Substitutions in a nanobody designed against an XRE-family transcriptional regulator

The starting design was a 119-residue nanobody (VHH) modelled against a largely helical surface of its target, a transcriptional regulator with an XRE-family helix-turn-helix domain from Pseudomonadota.

Target sequence: MNIGRAIRLCRTKREASQGAVARQASCSVSYLSMLENNKRDPTLSTLIRVAQALQVPVGLLFFLASEQEDLGPIDEKTAGDLMQSILASLAKPTNATAQTGEQHG

Starting nanobody sequence: QVQLVESGGGLVQPGGSLRLSCAASGRVFELDQMNWVRQPPGKGLEWVSGIFVWRGWTTYADSVEGRFTIIRDNDKKMVYLQMTSLKTEDTAVYYCARTDLLDPHKIYEGQGTQVTVSS

Co-folded model of the target and the binder:
Amino acid sequence: MNIGRAIRLCRTKREASQGAVARQASCSVSYLSMLENNKRDPTLSTLIRVAQALQVPVGLLFFLASEQEDLGPIDEKTAGDLMQSILASLAKPTNATAQTGEQHG
Amino acid sequence: QVQLVESGGGLVQPGGSLRLSCAASGRVFELDQMNWVRQPPGKGLEWVSGIFVWRGWTTYADSVEGRFTIIRDNDKKMVYLQMTSLKTEDTAVYYCARTDLLDPHKIYEGQGTQVTVSS
């Protein structure tokens, strides 16, 4: 589980400063910096607030933090197929483009 | 700005092999899902394969599973489609497509590369 890397990647993708995210998540900048560098484990409530500040579902943030050993008996094919289905439902393609395995996309 | 550039298409005989390349640009490549889709002559788009870059999880359409392999290179921001045991029905324009996991309603596609499987 690498929650700090997941937080940092999402924040970088959003082009947001640690200060802006920490303010929105109601935590200090130093605490957010420690989370991103894996110096602290967040509580669930902190993770929810950080996910909200990053504008990502907390489930997706947790999923991005997971590593192969965190998935237990779920193999790569099953994990990939499930994630593909989730992204397809979120992408809201026009009906003309959804064939899909590109739900793809 | 996101740009996707495909290459590696060409003419190949049935049973042959070909490797397509897709160069992606943009921020935080790890949060992309990269896909190959194809358009056979006179038909609509058909999804072929995808990869979740951050974990390397791969998915395949049933029609290509066991024959095609999607591969990532995070350092070069490249995705490849290794095609083997090619069939005439694999003839299509192949497109690389990108979905941002944080904004999945945004889909970016390249210009495509032609693959022709013919004896």

All structures and effects on binding were a prediction model's estimates, presumably reasonable but never measured. Residues were numbered sequentially along each chain, without an antibody numbering scheme.

On one side of the site, binder Val28, Leu31 and Leu102 gathered around target Lys13 and its neighbours, while binder Arg27, Asp32 and Asp103 formed salt bridges with target Glu15, Lys13 and Arg14, respectively. On the other, binder Phe52, Trp54 and Trp57 covered a mostly hydrophobic surface that included target Phe63, Leu64, Leu71 and Met83. Binder Leu101 and Pro104 lay against target Leu87. Each variant was made from the best design so far, termed the template.

1. The variant p.Asn35Gln + p.Ile107Leu ranked about level with the starting design, which remained the template. Binder Asn35 had only grazed target Gln84, and the longer glutamine reached it with a hydrogen bond. Position 107 stayed peripheral, brushing target Gly105 as isoleucine and target Ala96 as leucine. The added bond brought no evident benefit, perhaps because both amides could bond to water just as well.

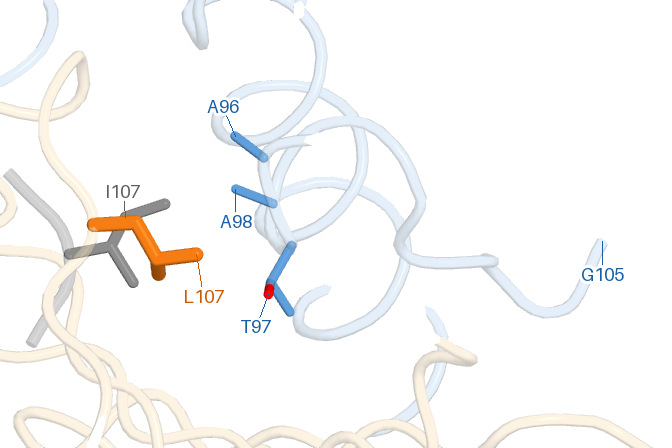
The p.Ile107Leu substitution, with the old side chain in gray, the new one in orange, and target Ala96, Thr97, Ala98 and Gly105 in blue. Here and below, any dashes link polar atoms that lie close in one sampled model; a bond that most other predictions lack is treated as absent in the text.

2. With p.Trp54Ile + p.Thr59Asn, computed binding went up, and this variant became the template. Binder Thr59 had rested on target Gly80, whereas Asn59 hydrogen-bonded to that residue's backbone, which glycine leaves accessible. Ile54 kept the tryptophan's contact with target Leu64 but not with Phe63. Elsewhere, binder Glu30 met target Leu9, and binder Glu65 lost its salt bridge to target Lys77. The new hydrogen bond may have outweighed the losses, although the substitutions were not tested separately.

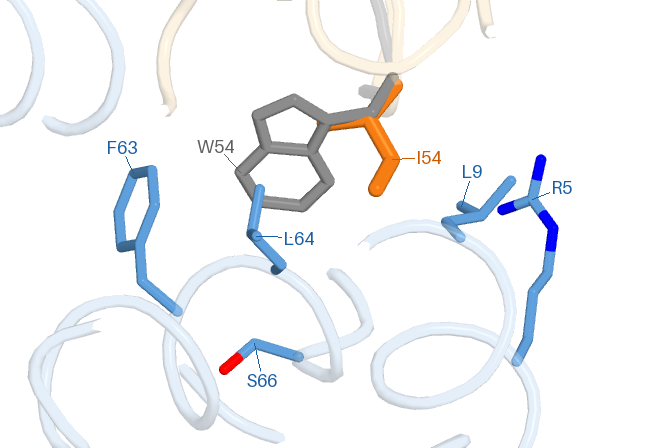
The p.Trp54Ile substitution beside target Arg5, Leu9, Phe63, Leu64 and Ser66.

3. The pair p.Ile54Trp + p.Leu101Val was predicted to stabilize the complex greatly and was carried forward, along with Asn59, as the new template. Where Ile54 had packed only against target Leu64, the returning tryptophan spanned target Arg5, Ala6, Leu9, Leu64 and Ala65, a different seat from its original one. Val101 kept target Leu87 and exchanged Met83 for Leu64, and binder Glu30 gained a salt bridge to target Arg5. The smaller valine may have let the broad indole settle between two helical segments, but neither substitution could be credited alone.

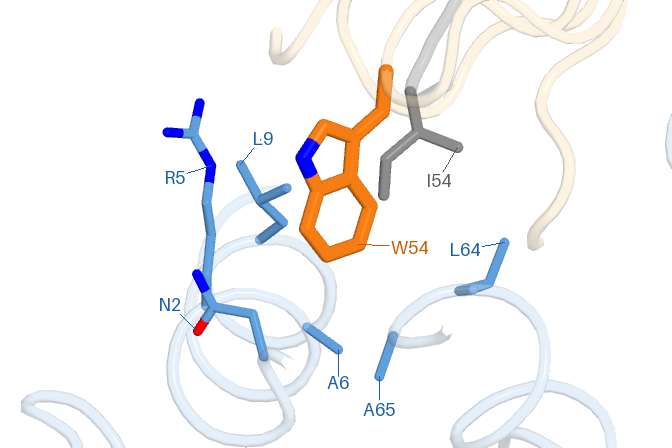
The p.Ile54Trp substitution among target Arg5, Ala6, Leu9, Leu64 and Ala65.

4. Introducing p.Gln33Ile + p.Phe52Leu gave a variant that ranked far lower than the template. Binder Gln33 had lain against target Gln84 and Leu87, and Phe52 against target Leu64 and Met83. The variant could not be placed reliably on the target, so its contacts were unknown. Shorter aliphatic side chains may have filled this central region poorly.

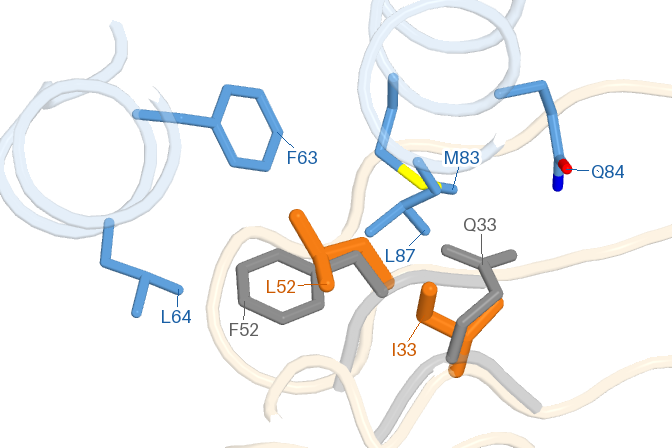
The p.Gln33Ile and p.Phe52Leu substitutions with target Leu64, Met83, Gln84 and Leu87.

5. The combination p.Trp54Ile + p.Val101Ile was expected to reduce affinity sharply. Ile54 retained only target Leu64, giving up Arg5, Ala6, Leu9 and Ala65. Ile101 stayed on target Leu87 but touched Leu60 in place of Leu64, and binder Asn35 lost a hydrogen bond that it made to target Gln84 in the template. The result supported pairing a large ring at 54 with a small side chain at 101.

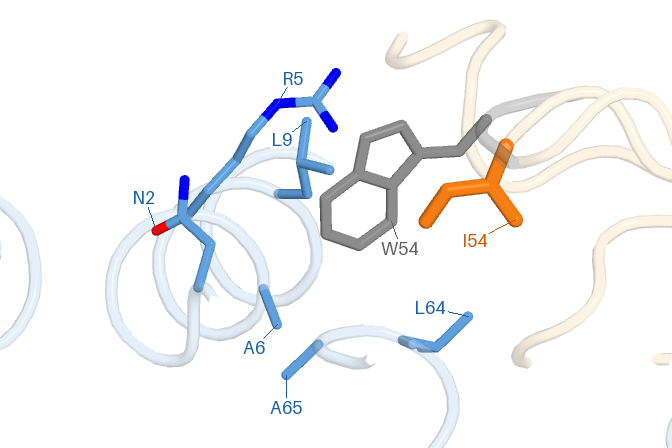
The p.Trp54Ile substitution with target Arg5, Ala6, Leu9, Leu64 and Ala65.

6. Computed binding went down steeply with p.Trp54Pro + p.Thr58Ser. Proline, like isoleucine before it, reached only target Leu64, and it may also have constrained the loop backbone. Position 58 made only glancing contact near target Glu76 and Lys77 with either side chain. Binder Arg27 also lost its hydrogen bonds to target Thr12 and Lys13. Removal of the indole seemed the likelier cause.

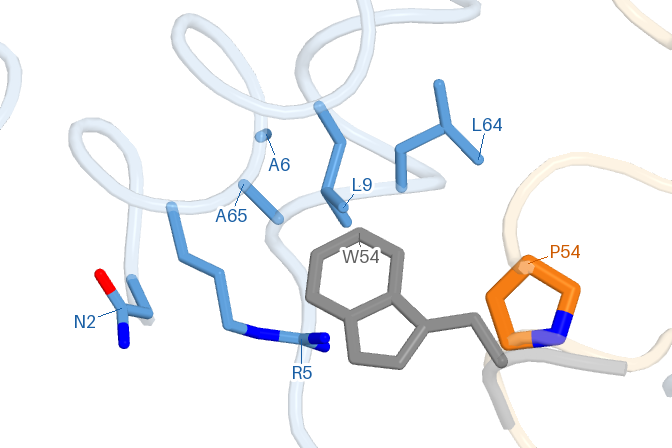
The p.Trp54Pro substitution near target Arg5, Ala6, Leu9, Leu64 and Ala65.

7. Together, p.Trp57Phe + p.His105Asp were predicted to destabilize the complex severely. Phe57 kept target Phe63, Leu71, Glu76 and Ala79 but touched Gly80 instead of Met83. Binder His105 had hydrogen-bonded to the backbone of target Ala91, whereas Asp105 bonded to target Lys92 and Asn95. The nanobody shifted on the target, and its Glu30 lost both Arg5 and Leu9 as partners. The new polar contacts apparently did not make up for this displacement.

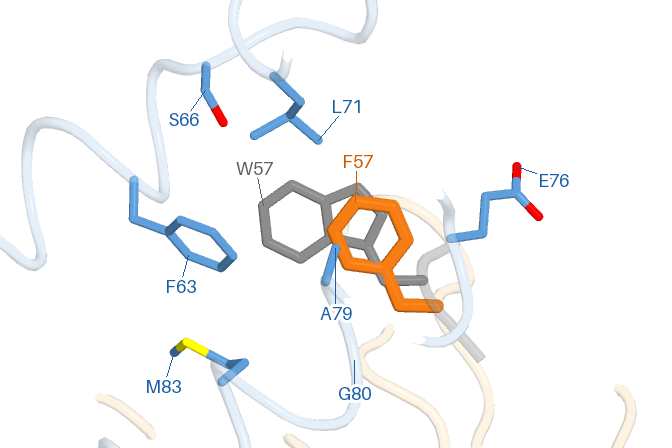
The p.Trp57Phe substitution with target Phe63, Leu71, Glu76, Ala79, Gly80 and Met83.

8. The variant p.Leu31Ile + p.Gly56Asn ranked far lower. Ile31 remained on target Leu9 and Lys13 but traded Cys10 for Leu64, and the salt bridge from binder Glu30 to target Arg5 disappeared. Position 56 scarcely reached target Glu76 before or after. Branching nearer the backbone may have spoiled the fit at 31, or the loop may have needed glycine's flexibility at 56; the contacts did not distinguish these possibilities.

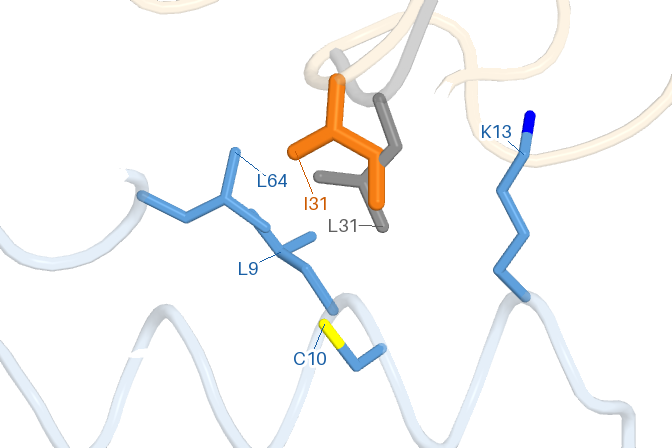
The p.Leu31Ile substitution beside target Leu9, Cys10, Lys13 and Leu64.

9. For p.Pro104Met + p.His105Tyr, a large reduction in affinity was expected. Binder Pro104 had fitted against target Leu87, Leu90 and Ala91, whereas methionine lay on Ile86 and Leu87. Tyr105 rested on target Leu90 without the histidine's hydrogen bond to the Ala91 backbone. Both positions thus let go of Ala91, suggesting that a rigid proline and a compact polar ring suited this helix end better.

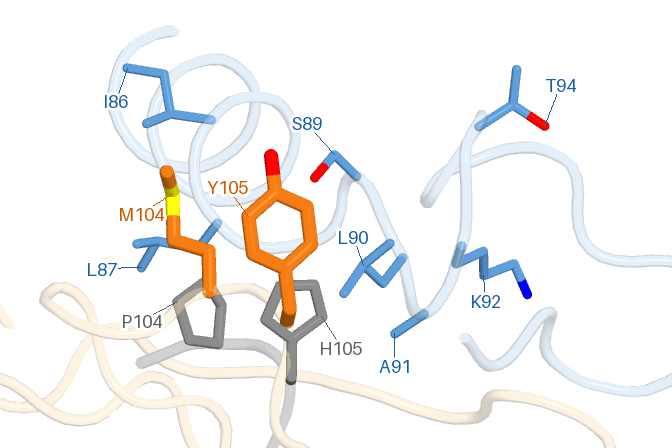
The p.Pro104Met and p.His105Tyr substitutions with target Ile86, Leu87, Leu90 and Ala91.

10. With p.Arg55Gly + p.Trp57Phe, computed binding fell far below that of the template. No dependable arrangement of the complex emerged. In the template, binder Arg55 had hydrogen-bonded to the backbone of target Leu64, Ala65 and Ser66, where a helix gives way to a loop. Glycine has no side chain to offer there, and the smaller ring at 57 may have compounded the loss.

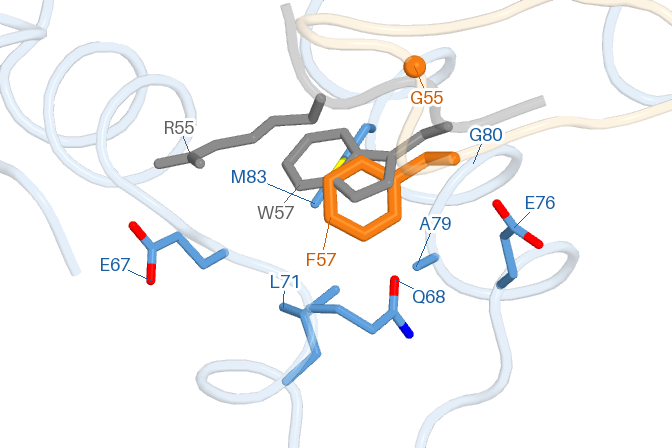
The p.Arg55Gly and p.Trp57Phe substitutions near target Glu67, Leu71, Glu76, Ala79 and Met83.

11. The pair p.Arg27His + p.Phe52Val ranked far lower, and its modelled placement was too uncertain to interpret. Binder Arg27 had hydrogen-bonded to target Thr12 and Lys13 and lain along Glu15. Histidine is shorter and mostly uncharged, while valine probably could not span target Leu64 and Met83 as Phe52 had. As in variant 4, the ring at 52 was removed alongside another change, leaving its share unclear.

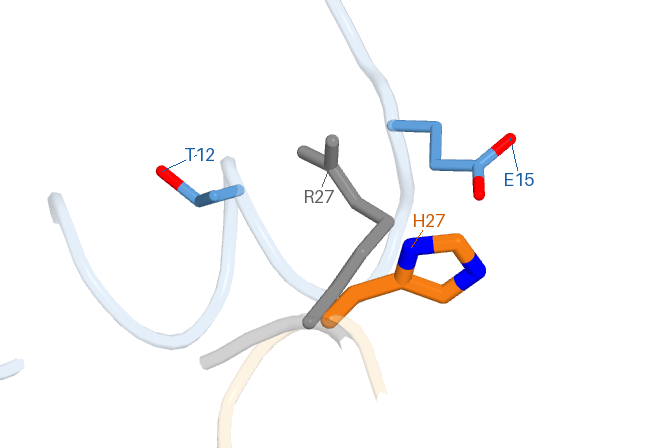
The p.Arg27His substitution beside target Thr12 and Glu15.

12. The substitutions p.Val101Ile + p.His105Phe were predicted to destabilize the complex markedly. Ile101 touched the same target residues as valine, Leu64 and Leu87. Phe105, whose side chain cannot make the histidine's hydrogen bond, left target Ala91 for Leu90, as tyrosine had. Binder Glu30 also came away from target Arg5 and Leu9. The missing bond at 105 was a plausible cause, though extra bulk at 101 could have contributed.

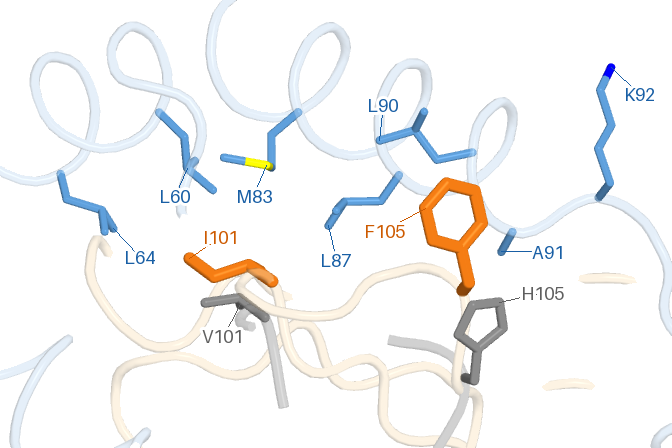
The p.Val101Ile and p.His105Phe substitutions with target Leu64, Leu87, Leu90 and Ala91.

13. Computed binding went down with p.Trp54Leu + p.Trp57Phe. Leu54 held only target Leu9, and Phe57 again exchanged target Met83 for Gly80. Binder Glu30 lost its contacts with target Arg5 and Leu9, and binder Arg55 its bond to the backbone of target Leu64. The smaller side chains presumably covered the hydrophobic surface less fully, but the contacts did not explain why the decline was milder than in other Phe57 variants.

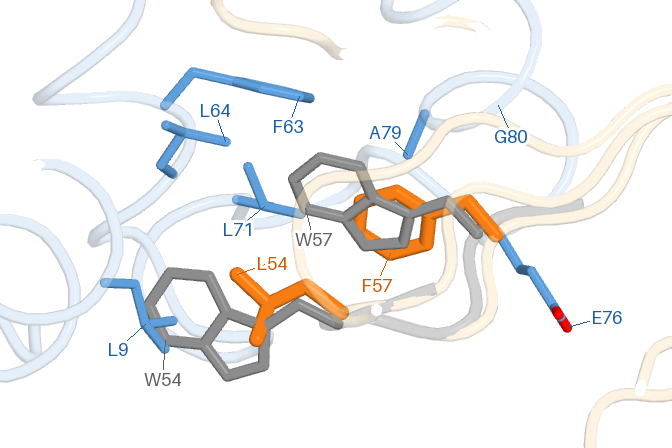
The p.Trp54Leu and p.Trp57Phe substitutions among target Leu9, Phe63, Leu64, Leu71 and Gly80.

14. Combining p.Arg27Ser + p.Trp57Tyr was expected to reduce affinity greatly. The short Ser27 only skimmed target Lys13, without the arginine's hydrogen bonds or its contact with target Glu15. Tyr57 kept target Phe63, Glu76 and Ala79 and added Gly80, but lost Leu71 and Met83. The losses fell in two separate parts of the interface, and either could have mattered.

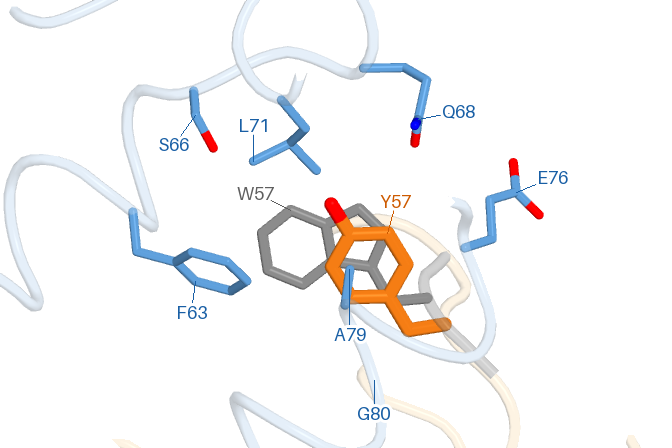
The p.Trp57Tyr substitution with target Phe63, Leu71, Glu76, Ala79 and Gly80.

15. The variant p.Gln33Ala + p.Asp100Glu ranked far below the template. Binder Gln33 had packed against target Gln84 and Leu87, whereas alanine hardly reached Leu87. Glu100 preserved both the negative charge and the contact with target Lys13, but the backbone of binder Val28 lost its hydrogen bond to that lysine. A gap at 33, crowding by the longer acid at 100, or both may have been responsible.

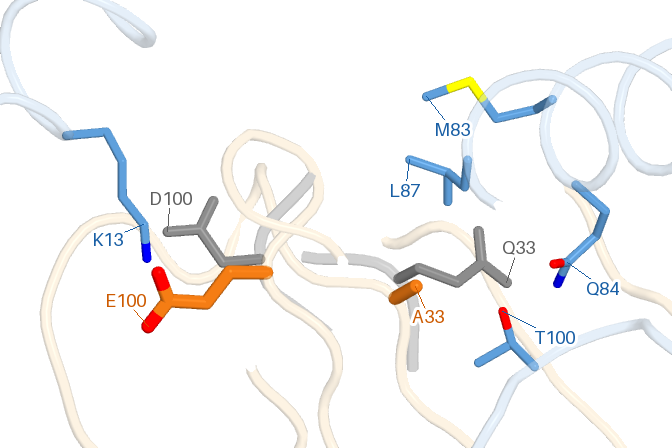
The p.Gln33Ala and p.Asp100Glu substitutions near target Lys13, Met83, Gln84 and Leu87.

16. For p.Phe52Leu + p.Trp54Ile, the prediction was a strongly destabilized complex. Leu52 kept target Met83 but lost Leu64, and Ile54 reached only target Leu9 and Leu64. Binder Asp100 and Asp103 gained salt bridges to target Lys13 and Arg14, while binder Glu30 lost its bridge to Arg5. The added ion pairs appeared unable to replace the packing of the two aromatic side chains.

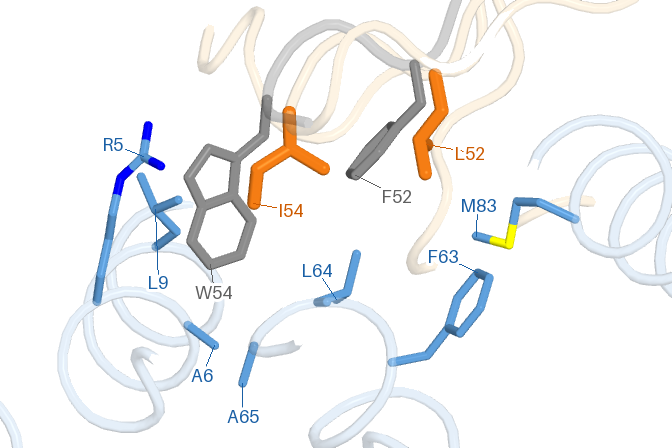
The p.Phe52Leu and p.Trp54Ile substitutions with target Arg5, Leu9, Leu64 and Met83.

17. With p.Arg55Gly + p.His105Gly, computed binding dropped sharply, and no trustworthy model of the complex was obtained. Both original residues had hydrogen-bonded to the target backbone, Arg55 at Leu64 through Ser66 and His105 at Ala91. The glycines probably removed these anchors and may also have loosened both binder loops.

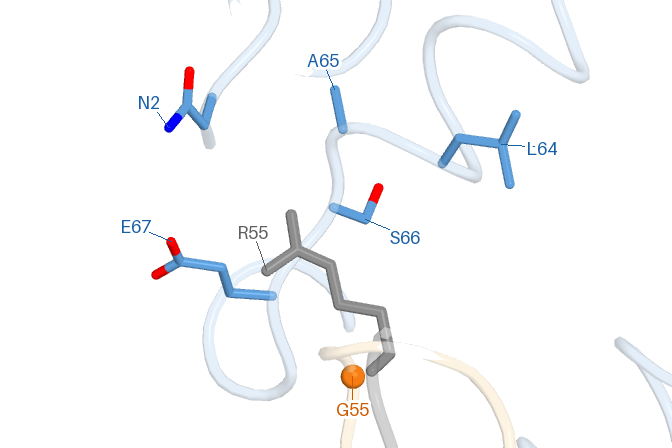
The p.Arg55Gly substitution beside target Leu64, Ala65, Ser66 and Glu67.

The best design overall was variant 3, which ranked far higher than the starting design and had a confidently predicted interface. Because position 54 had returned to tryptophan, it differed from the start only by p.Thr59Asn + p.Leu101Val.

Final nanobody sequence: QVQLVESGGGLVQPGGSLRLSCAASGRVFELDQMNWVRQPPGKGLEWVSGIFVWRGWTNYADSVEGRFTIIRDNDKKMVYLQMTSLKTEDTAVYYCARTDVLDPHKIYEGQGTQVTVSS

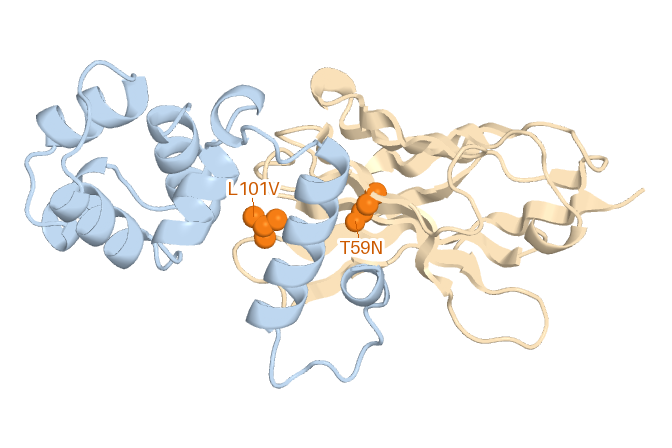
The whole final complex, with the target in pale blue, the binder in pale orange, and binder Asn59 and Val101 as orange spheres.

The predictions favored a binder with a broad aromatic centre: Trp54 spanning target Leu9 and Leu64, Phe52 on target Leu64 and Met83, and Trp57 reaching target Phe63, Leu71 and Met83. Closely fitted aliphatic residues surrounded it, with a small Val101 between target Leu64 and Leu87, Pro104 near target Leu90, and Leu31 and the untested Leu102 against target Cys10 and Lys13. Binder Gln33 supplied the length to reach target Gln84 and Leu87.

The favored polar residues largely bonded to the target backbone: binder Arg27 at Thr12, Arg55 at Leu64 through Ser66, Asn59 at Gly80 and His105 at Ala91. The salt bridge from binder Glu30 to target Arg5 accompanied the best fit and was often absent from lower-ranked variants. Since substitutions came in pairs, these preferences for single positions remained inferences. Once Asn59 and Val101 were in place, the predictions argued against shrinking the aromatic residues, enlarging position 101, or removing the side chains that bonded to the target backbone, even when new polar contacts formed elsewhere.